A nanobody against the helical face of FliT

The surface this nanobody covers on Clostridium flagellar protein FliT is formed mainly by two helical stretches. One presents a run of charged and polar side chains, the other adds more charges, and hydrophobic residues from both make a patch between them.

Target sequence: MKLDLERDMENLRDVTCELIDKLQKNDYDALENLMDERQKLLDNLEKLHCTKERYRDAIDQFQVITFQQKLSKIMAEKKHKLREKIDDISRRKSLTKGYNKHIGASIFSKKI

Starting nanobody (VHH): EVQLVESGGGLVQAGGSLRLSCVASGIELEISFLAWYRQPPGNERDWVATILGSYTDYADSVKGRFTVSRDNAKNTLYLQMNSLEPEDTATYYCWDWEDDIWGQGTLVTVSS

The two are predicted to dock like this:
Amino acid sequence: MKLDLERDMENLRDVTCELIDKLQKNDYDALENLMDERQKLLDNLEKLHCTKERYRDAIDQFQVITFQQKLSKIMAEKKHKLREKIDDISRRKSLTKGYNKHIGASIFSKKI
Amino acid sequence: EVQLVESGGGLVQAGGSLRLSCVASGIELEISFLAWYRQPPGNERDWVATILGSYTDYADSVKGRFTVSRDNAKNTLYLQMNSLEPEDTATYYCWDWEDDIWGQGTLVTVSS
């Protein structure tokens, strides 16, 4: 089945909602895997070469901006605990500039 | 103004079913982070289920027996409870994470 844009946007929303839920419960064990999955979806969306109109329509259909804003809100509320987890992840993956990419900026940093 | 009102609690025999309702005003359920909690007599509130967008999750003790859902047209959150056990006896609350608003609760008593 080849509904790559809409399927990836729906999956992005669902992973974003799962991240929000896990953070609300202070469940940080799945954080690295969920953030990696989310990043893969963002990378795939960039590669699709769809029209700006199709991207905008899919973002609206799955309310991606709204759920991204909710993720940003709970990440700010959990900032201290997130910093601890980000430091731990960086130690395990070697201290690289990738540490800053995971949490230091908006997860959906590209303008759509 | 955000308000949540639970209903549908009552006395039911073990093995029975019950559906709880949470009527919301002042929020849009489709994009809201909502949860069901329960407080057994003499105990703390325990998380039961979460719904956000299409994402749902359940406490291990209720998986396969309880289903959270919503009707956006009626602005109502539901908790379908099947195969009830005496240990499910509790006051059930719905909760809105963004506004930190609780309903007043509805009592469920499961007799053996």

Numbering is sequential along each chain and follows no antibody scheme. Structures and outcomes alike are computed predictions, and no assay stands behind them.

In the starting model, the binder's CDR1 and CDR2 lie over the target's Cys17, Ile20, Asp21 and Phe67, while CDR3 reaches the target's Gln24, Lys70 and Ile74. Each trial edits the best design so far, called the parent, and is compared with it.

The first trial is p.Leu52Trp/p.Trp95Thr/p.Trp97Phe, and its predicted effect is to reduce binding sharply. In the parent, Leu52 of CDR2 rests on the target's Cys17, Ile20 and Phe67. The CDR3 tryptophans both lie against the target's Gln24, with Trp97 extending to Lys73 and Ile74. The variant cannot be placed reliably. Crowding at 52 or lost surface in CDR3 could each be responsible.

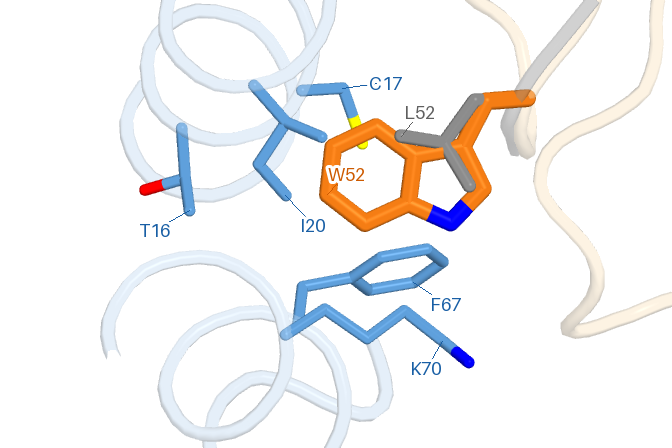
The p.Leu52Trp edit on the parent's pose near target Cys17, Ile20 and Phe67, with the old side chain gray, the new one orange and target residues blue. Throughout, dashed lines are the polar contacts of just the one model drawn; the text goes by what most predictions agree on, which may be fewer bonds.

Next is p.Tyr55Phe/p.Glu98Lys, which seems in the model to bind far less strongly than the parent. Tyr55 in CDR2 lies along the target's Cys17, Glu18 and Asp21 and hydrogen-bonds to Asp21, while Glu98 in CDR3 forms a salt bridge with the target's Lys70. The edits remove the hydroxyl and reverse the charge. Either could explain why no dependable pose emerges.

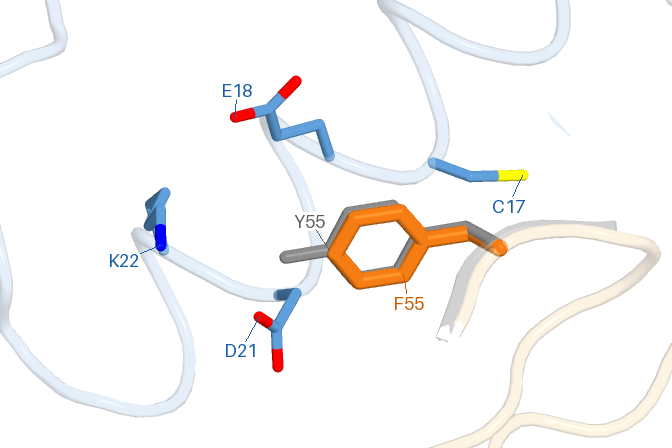
The p.Tyr55Phe edit on the parent's pose, beside target Cys17, Glu18 and Asp21.

Then comes p.Tyr55Asp, with a large loss as its predicted consequence. Again the binder has no settled position. Aspartate gives up both the ring and the hydrogen-bond donor, and probably suffers repulsion from the target's Glu18 and Asp21.

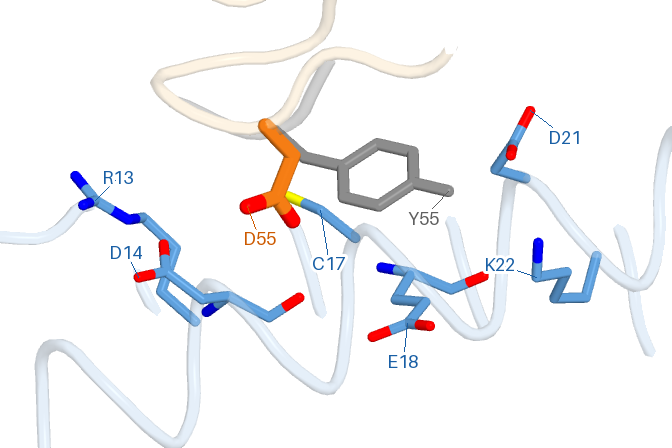
The p.Tyr55Asp edit on the parent's pose, near target Asp14, Glu18 and Asp21.

Benchmarked against the parent, p.Glu30Gln/p.Leu52Phe/p.Tyr55Phe ranks far lower for predicted binding. Glu30 in CDR1 only grazes the target's Gln63 and Phe67, so I suspect the CDR2 edits, which add bulk over the hydrophobic patch and remove a donor to Asp21. There is no trustworthy pose to check this against.

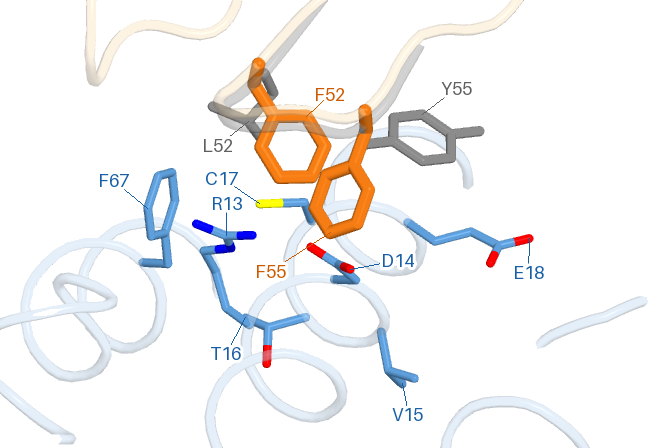
The p.Tyr55Phe and p.Leu52Phe edits on the parent's pose, near target Cys17, Glu18 and Phe67.

With p.Phe33Tyr/p.Thr50Asn/p.Ser54Lys, the modelled complex is likely tighter than the parent's. Phe33 in CDR1 lay against the target's Ile20, Asp21 and Gln24; tyrosine stays against the latter two and hydrogen-bonds to them. In CDR2, Asn50 keeps threonine's hydrogen bond to Asp21 and adds one to the target's Lys25. Lys54 trades serine's hydrogen bond to the target's Arg13 for a salt bridge with Glu10, though it sits near Arg13's like charge. Better polar pairing is a plausible explanation, but this trial cannot apportion the credit. All three edits are carried forward.

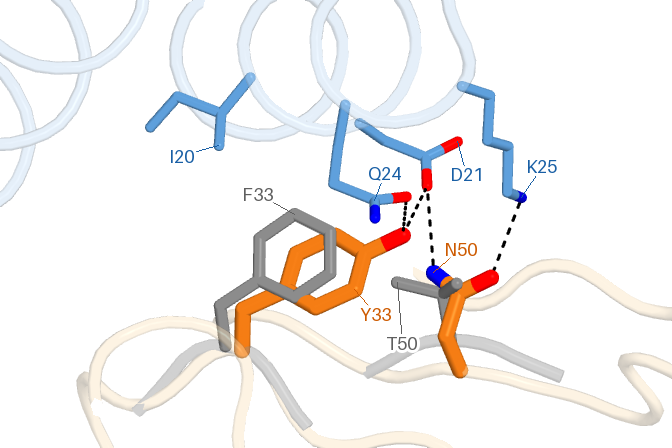
The p.Phe33Tyr and p.Thr50Asn edits beside target Asp21, Gln24 and Lys25.

What the reversion p.Lys54Ser does, in the prediction, is leave binding about as it was. Serine gives up the Glu10 salt bridge, escapes the repulsion and hydrogen-bonds to the target's Arg13 and Asp14. The preceding gain therefore probably owes more to Tyr33, Asn50 or both. The parent keeps Lys54.

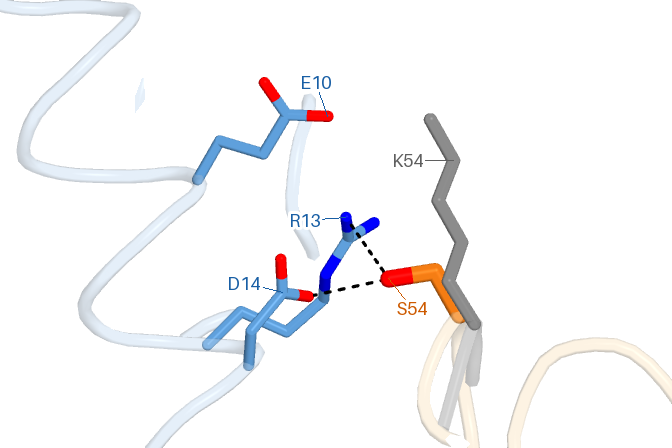
The p.Lys54Ser edit with target Glu10, Arg13 and Asp14.

The p.Asp57Tyr variant appears in the model to bind much less strongly than the parent. Asp57 in CDR2 sits close to the target's Asp21, which looks unfavorable, but it also forms a salt bridge with Lys25. Tyrosine loses that bridge and leans on Asp21, while the binder's Tyr55 leaves Glu18 and Asp21 for Asp14 and Cys17. The new ring seems to displace a useful neighbor.

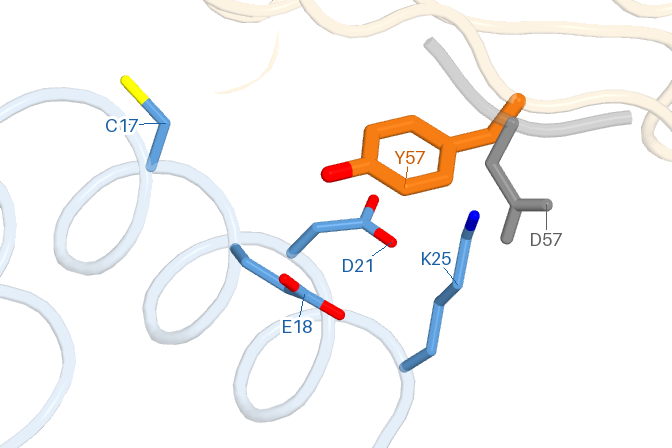
The p.Asp57Tyr edit with target Glu18, Asp21 and Lys25.

For p.Leu29Ile/p.Leu52Ala/p.Glu98Asp, the computed consequence is a large loss. Position 29 in CDR1 has no lasting target contact either way, and Asp98 retains the salt bridge to Lys70. Ala52, however, reaches only the target's Cys17, letting go of Ile20 and Phe67. An underfilled hydrophobic patch is the likeliest cause, although the edit is not isolated.

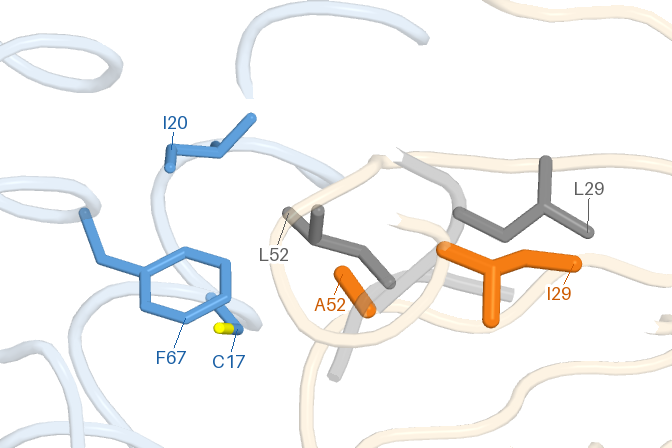
The p.Leu52Ala and p.Leu29Ile edits, with target Cys17, Ile20 and Phe67.

Set against the parent, p.Tyr33Trp ranks far lower for predicted binding. Tryptophan still hydrogen-bonds to the target's Asp21 and touches Gln24, but loses the packing against Asp21 and the hydrogen bond to Gln24. The binder's Trp97 also comes off Ile20. The larger ring probably fits poorly here.

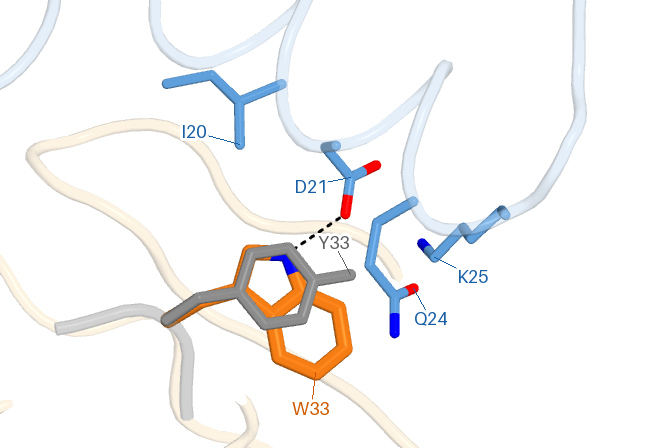
The p.Tyr33Trp edit with target Ile20, Asp21 and Gln24.

The complex bearing p.Gly53Leu is expected to be much looser than the parent's. Gly53 in CDR2 only brushes the target's Cys17 and Phe67, and leucine lies against both as well as Arg13. Around it, though, the binder's Lys54 switches from Glu10 to Asp14, Tyr55 shifts away from Glu18, and Ile31 loses Thr66. A side chain here apparently disturbs how the loops sit, and added contact does not compensate.

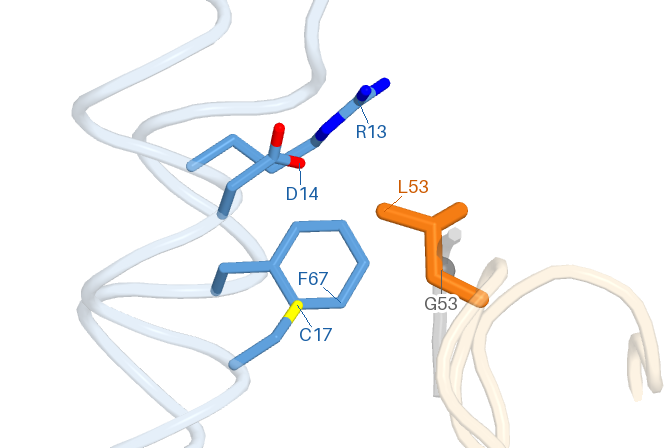
The p.Gly53Leu edit with target Arg13, Cys17 and Phe67.

What p.Leu52Lys does, according to the model, is greatly reduce binding. The variant has no reliable pose. Since the edit comes alone, the loss belongs to position 52, presumably because a charge is costly to bury against the target's Cys17, Ile20 and Phe67.

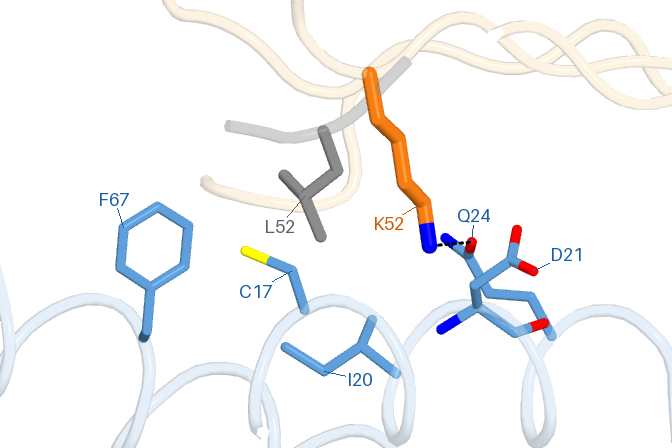
The p.Leu52Lys edit near target Cys17, Ile20 and Phe67.

It seems from the prediction that p.Gly53Pro/p.Asp57Asn/p.Asp99Asn binds far less strongly than the parent. The binder adopts a different pose. Asn57 hydrogen-bonds to the target's Thr66, away from aspartate's old partner Lys25. Pro53 skims the target's Arg56 and Asp60, and position 99 in CDR3, previously without a steady partner, skims Lys101. A stiffened CDR2 or the missing salt bridge could have undone the original arrangement.

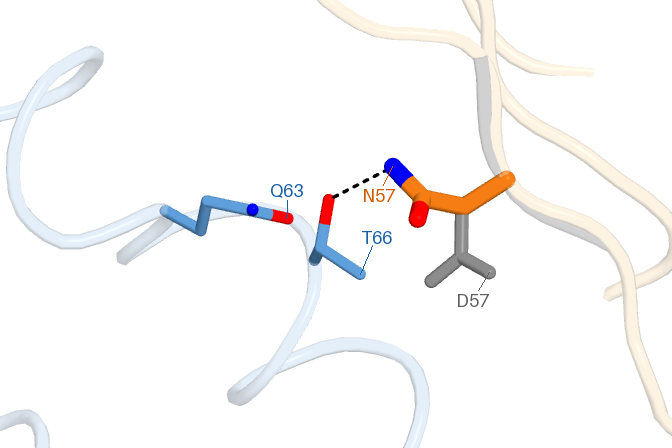
The p.Asp57Asn edit near target Gln63 and Thr66, with the parent laid onto the variant's pose.

The pair p.Tyr33Phe/p.Leu52Phe has a large loss as its computed consequence. No convincing pose is found. Position 33 gives up the hydroxyl that bonded to the target's Asp21 and Gln24, but the starting design docked with Phe33. That points toward Phe52, whose rigid ring may not fit where leucine did.

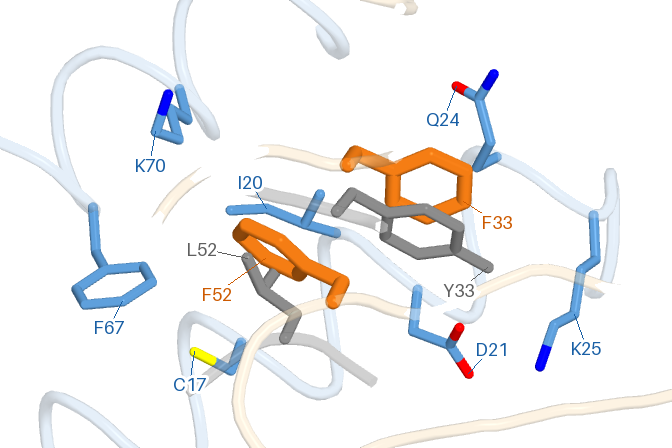
The p.Leu52Phe and p.Tyr33Phe edits near target Ile20, Asp21, Gln24 and Phe67.

Compared with the parent, p.Ile31His/p.Asn50Ile/p.Asp57Tyr ranks far lower for predicted binding. Its placement is uncertain. Ile31 in CDR1 had rested on the target's Thr66 and Phe67, with a backbone hydrogen bond to Lys70, and isoleucine at 50 cannot replace asparagine's bonds to Asp21 and Lys25. Tyr57 was already damaging alone, so little can be concluded about the other edits.

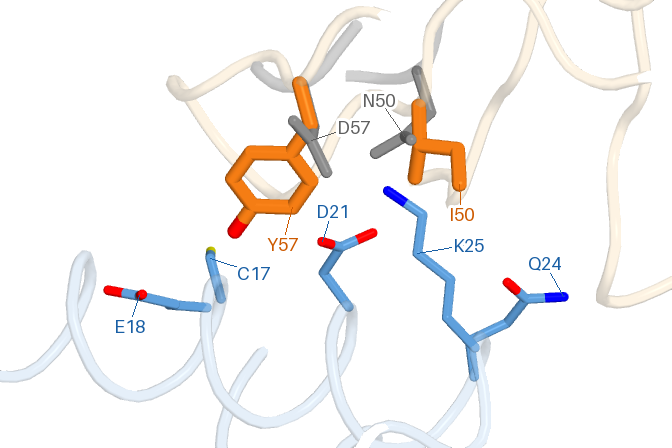
The p.Asp57Tyr and p.Asn50Ile edits on the parent's pose, near target Asp21 and Lys25.

With p.Gly53His, the modelled complex is likely looser than the parent's, though the drop is smaller than with leucine. Histidine lies against the target's Arg13 and Phe67 and hydrogen-bonds to Arg13, while CDR3 picks up contact with Lys73. These contacts do not explain the loss. Perhaps the loop needs glycine's backbone freedom.

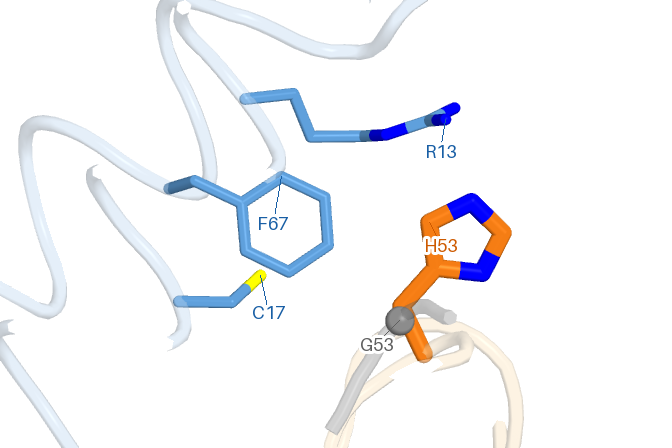
The p.Gly53His edit with target Arg13, Cys17 and Phe67.

What p.Tyr55His does, in the computation, is boost binding. Histidine keeps tyrosine's contacts with the target's Glu18 and Asp21, including the hydrogen bond to Asp21, and also reaches Cys17. A compact ring that can still donate a hydrogen bond may suit this acidic stretch, although the contacts change little. His55 joins the parent.

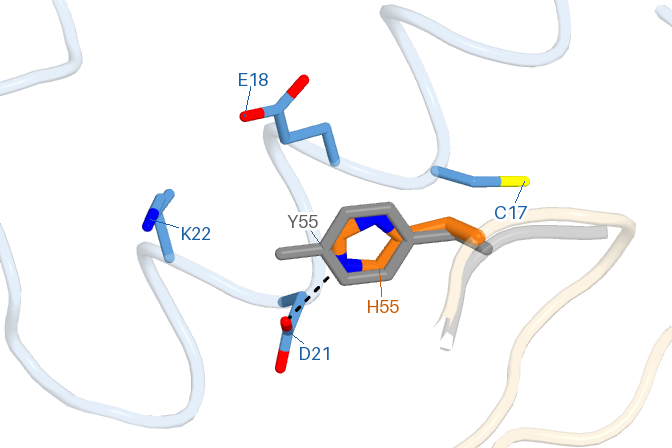
The p.Tyr55His edit with target Cys17, Glu18 and Asp21.

The p.Leu29Val/p.Asn50Thr/p.His55Tyr variant is predicted to bind about as strongly as the parent. Val29 stays clear of the target, Tyr55 makes the same contacts as histidine, and Thr50 only brushes Asp21 and Lys25 where asparagine hydrogen-bonded. A hydrogen bond to the target's Gln24 passes from the binder's Trp97 to Tyr33. Undoing two earlier edits costs nothing evident in this combination, so neither Asn50 nor His55 looks indispensable. The parent is unchanged.

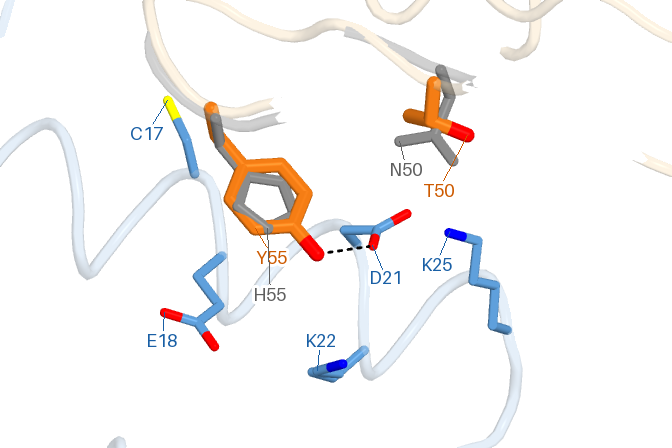
The p.His55Tyr and p.Asn50Thr edits with target Glu18, Asp21 and Lys25.

For p.Leu52Ile/p.Glu98Asp, the predicted consequence is a gain. Ile52 covers the target's Cys17, Ile20 and Phe67 as leucine did, Asp98 keeps the Lys70 salt bridge, and the binder's Tyr33 now touches Ile20. A subtly better fit is plausible, but the contacts do not show which edit supplies it. Both are carried forward.

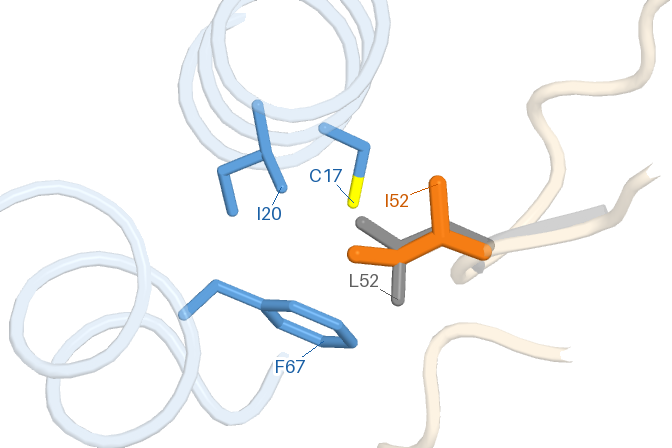
The p.Leu52Ile edit with target Cys17, Ile20 and Phe67.

That makes p.Phe33Tyr/p.Thr50Asn/p.Leu52Ile/p.Ser54Lys/p.Tyr55His/p.Glu98Asp the best design overall. It has a confidently modelled interface and is predicted to bind far better than the start.

Final nanobody: EVQLVESGGGLVQAGGSLRLSCVASGIELEISYLAWYRQPPGNERDWVANIIGKHTDYADSVKGRFTVSRDNAKNTLYLQMNSLEPEDTATYYCWDWDDDIWGQGTLVTVSS

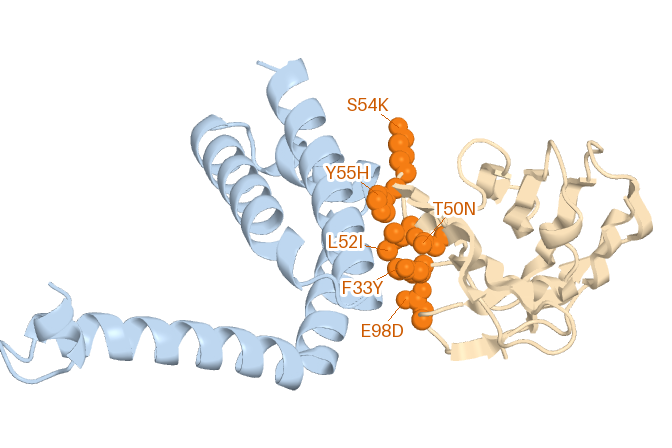
The whole final complex, with the target pale blue, the binder pale orange and side chains that differ from the start as orange spheres.

For this target, the predictions favor a medium-sized aliphatic residue at binder position 52, isoleucine or leucine, over the target's Cys17, Ile20 and Phe67. Around the target's Asp21 they favor hydrogen-bond donors: tyrosine at 33, histidine or tyrosine at 55, and asparagine or threonine at 50. They also favor keeping acidic residues opposite the target's lysines, with Asp57 facing Lys25 and aspartate or glutamate at 98 facing Lys70. Position 53 does best as glycine, while 54 accepts lysine or serine.

The binder's Ile31 against Gln63, Thr66 and Phe67, framework Trp47 against Lys25, and Trp97 against Lys70 and Ile74 complete the interface, though none was tested alone. The predictions argue against lysine at 52, aspartate at 55, tryptophan at 33, tyrosine at 57 and a bulky side chain at 53. Alanine or an aromatic ring at 52, phenylalanine at 55 and lysine at 98 also look unfavorable, but that evidence comes only from combined edits.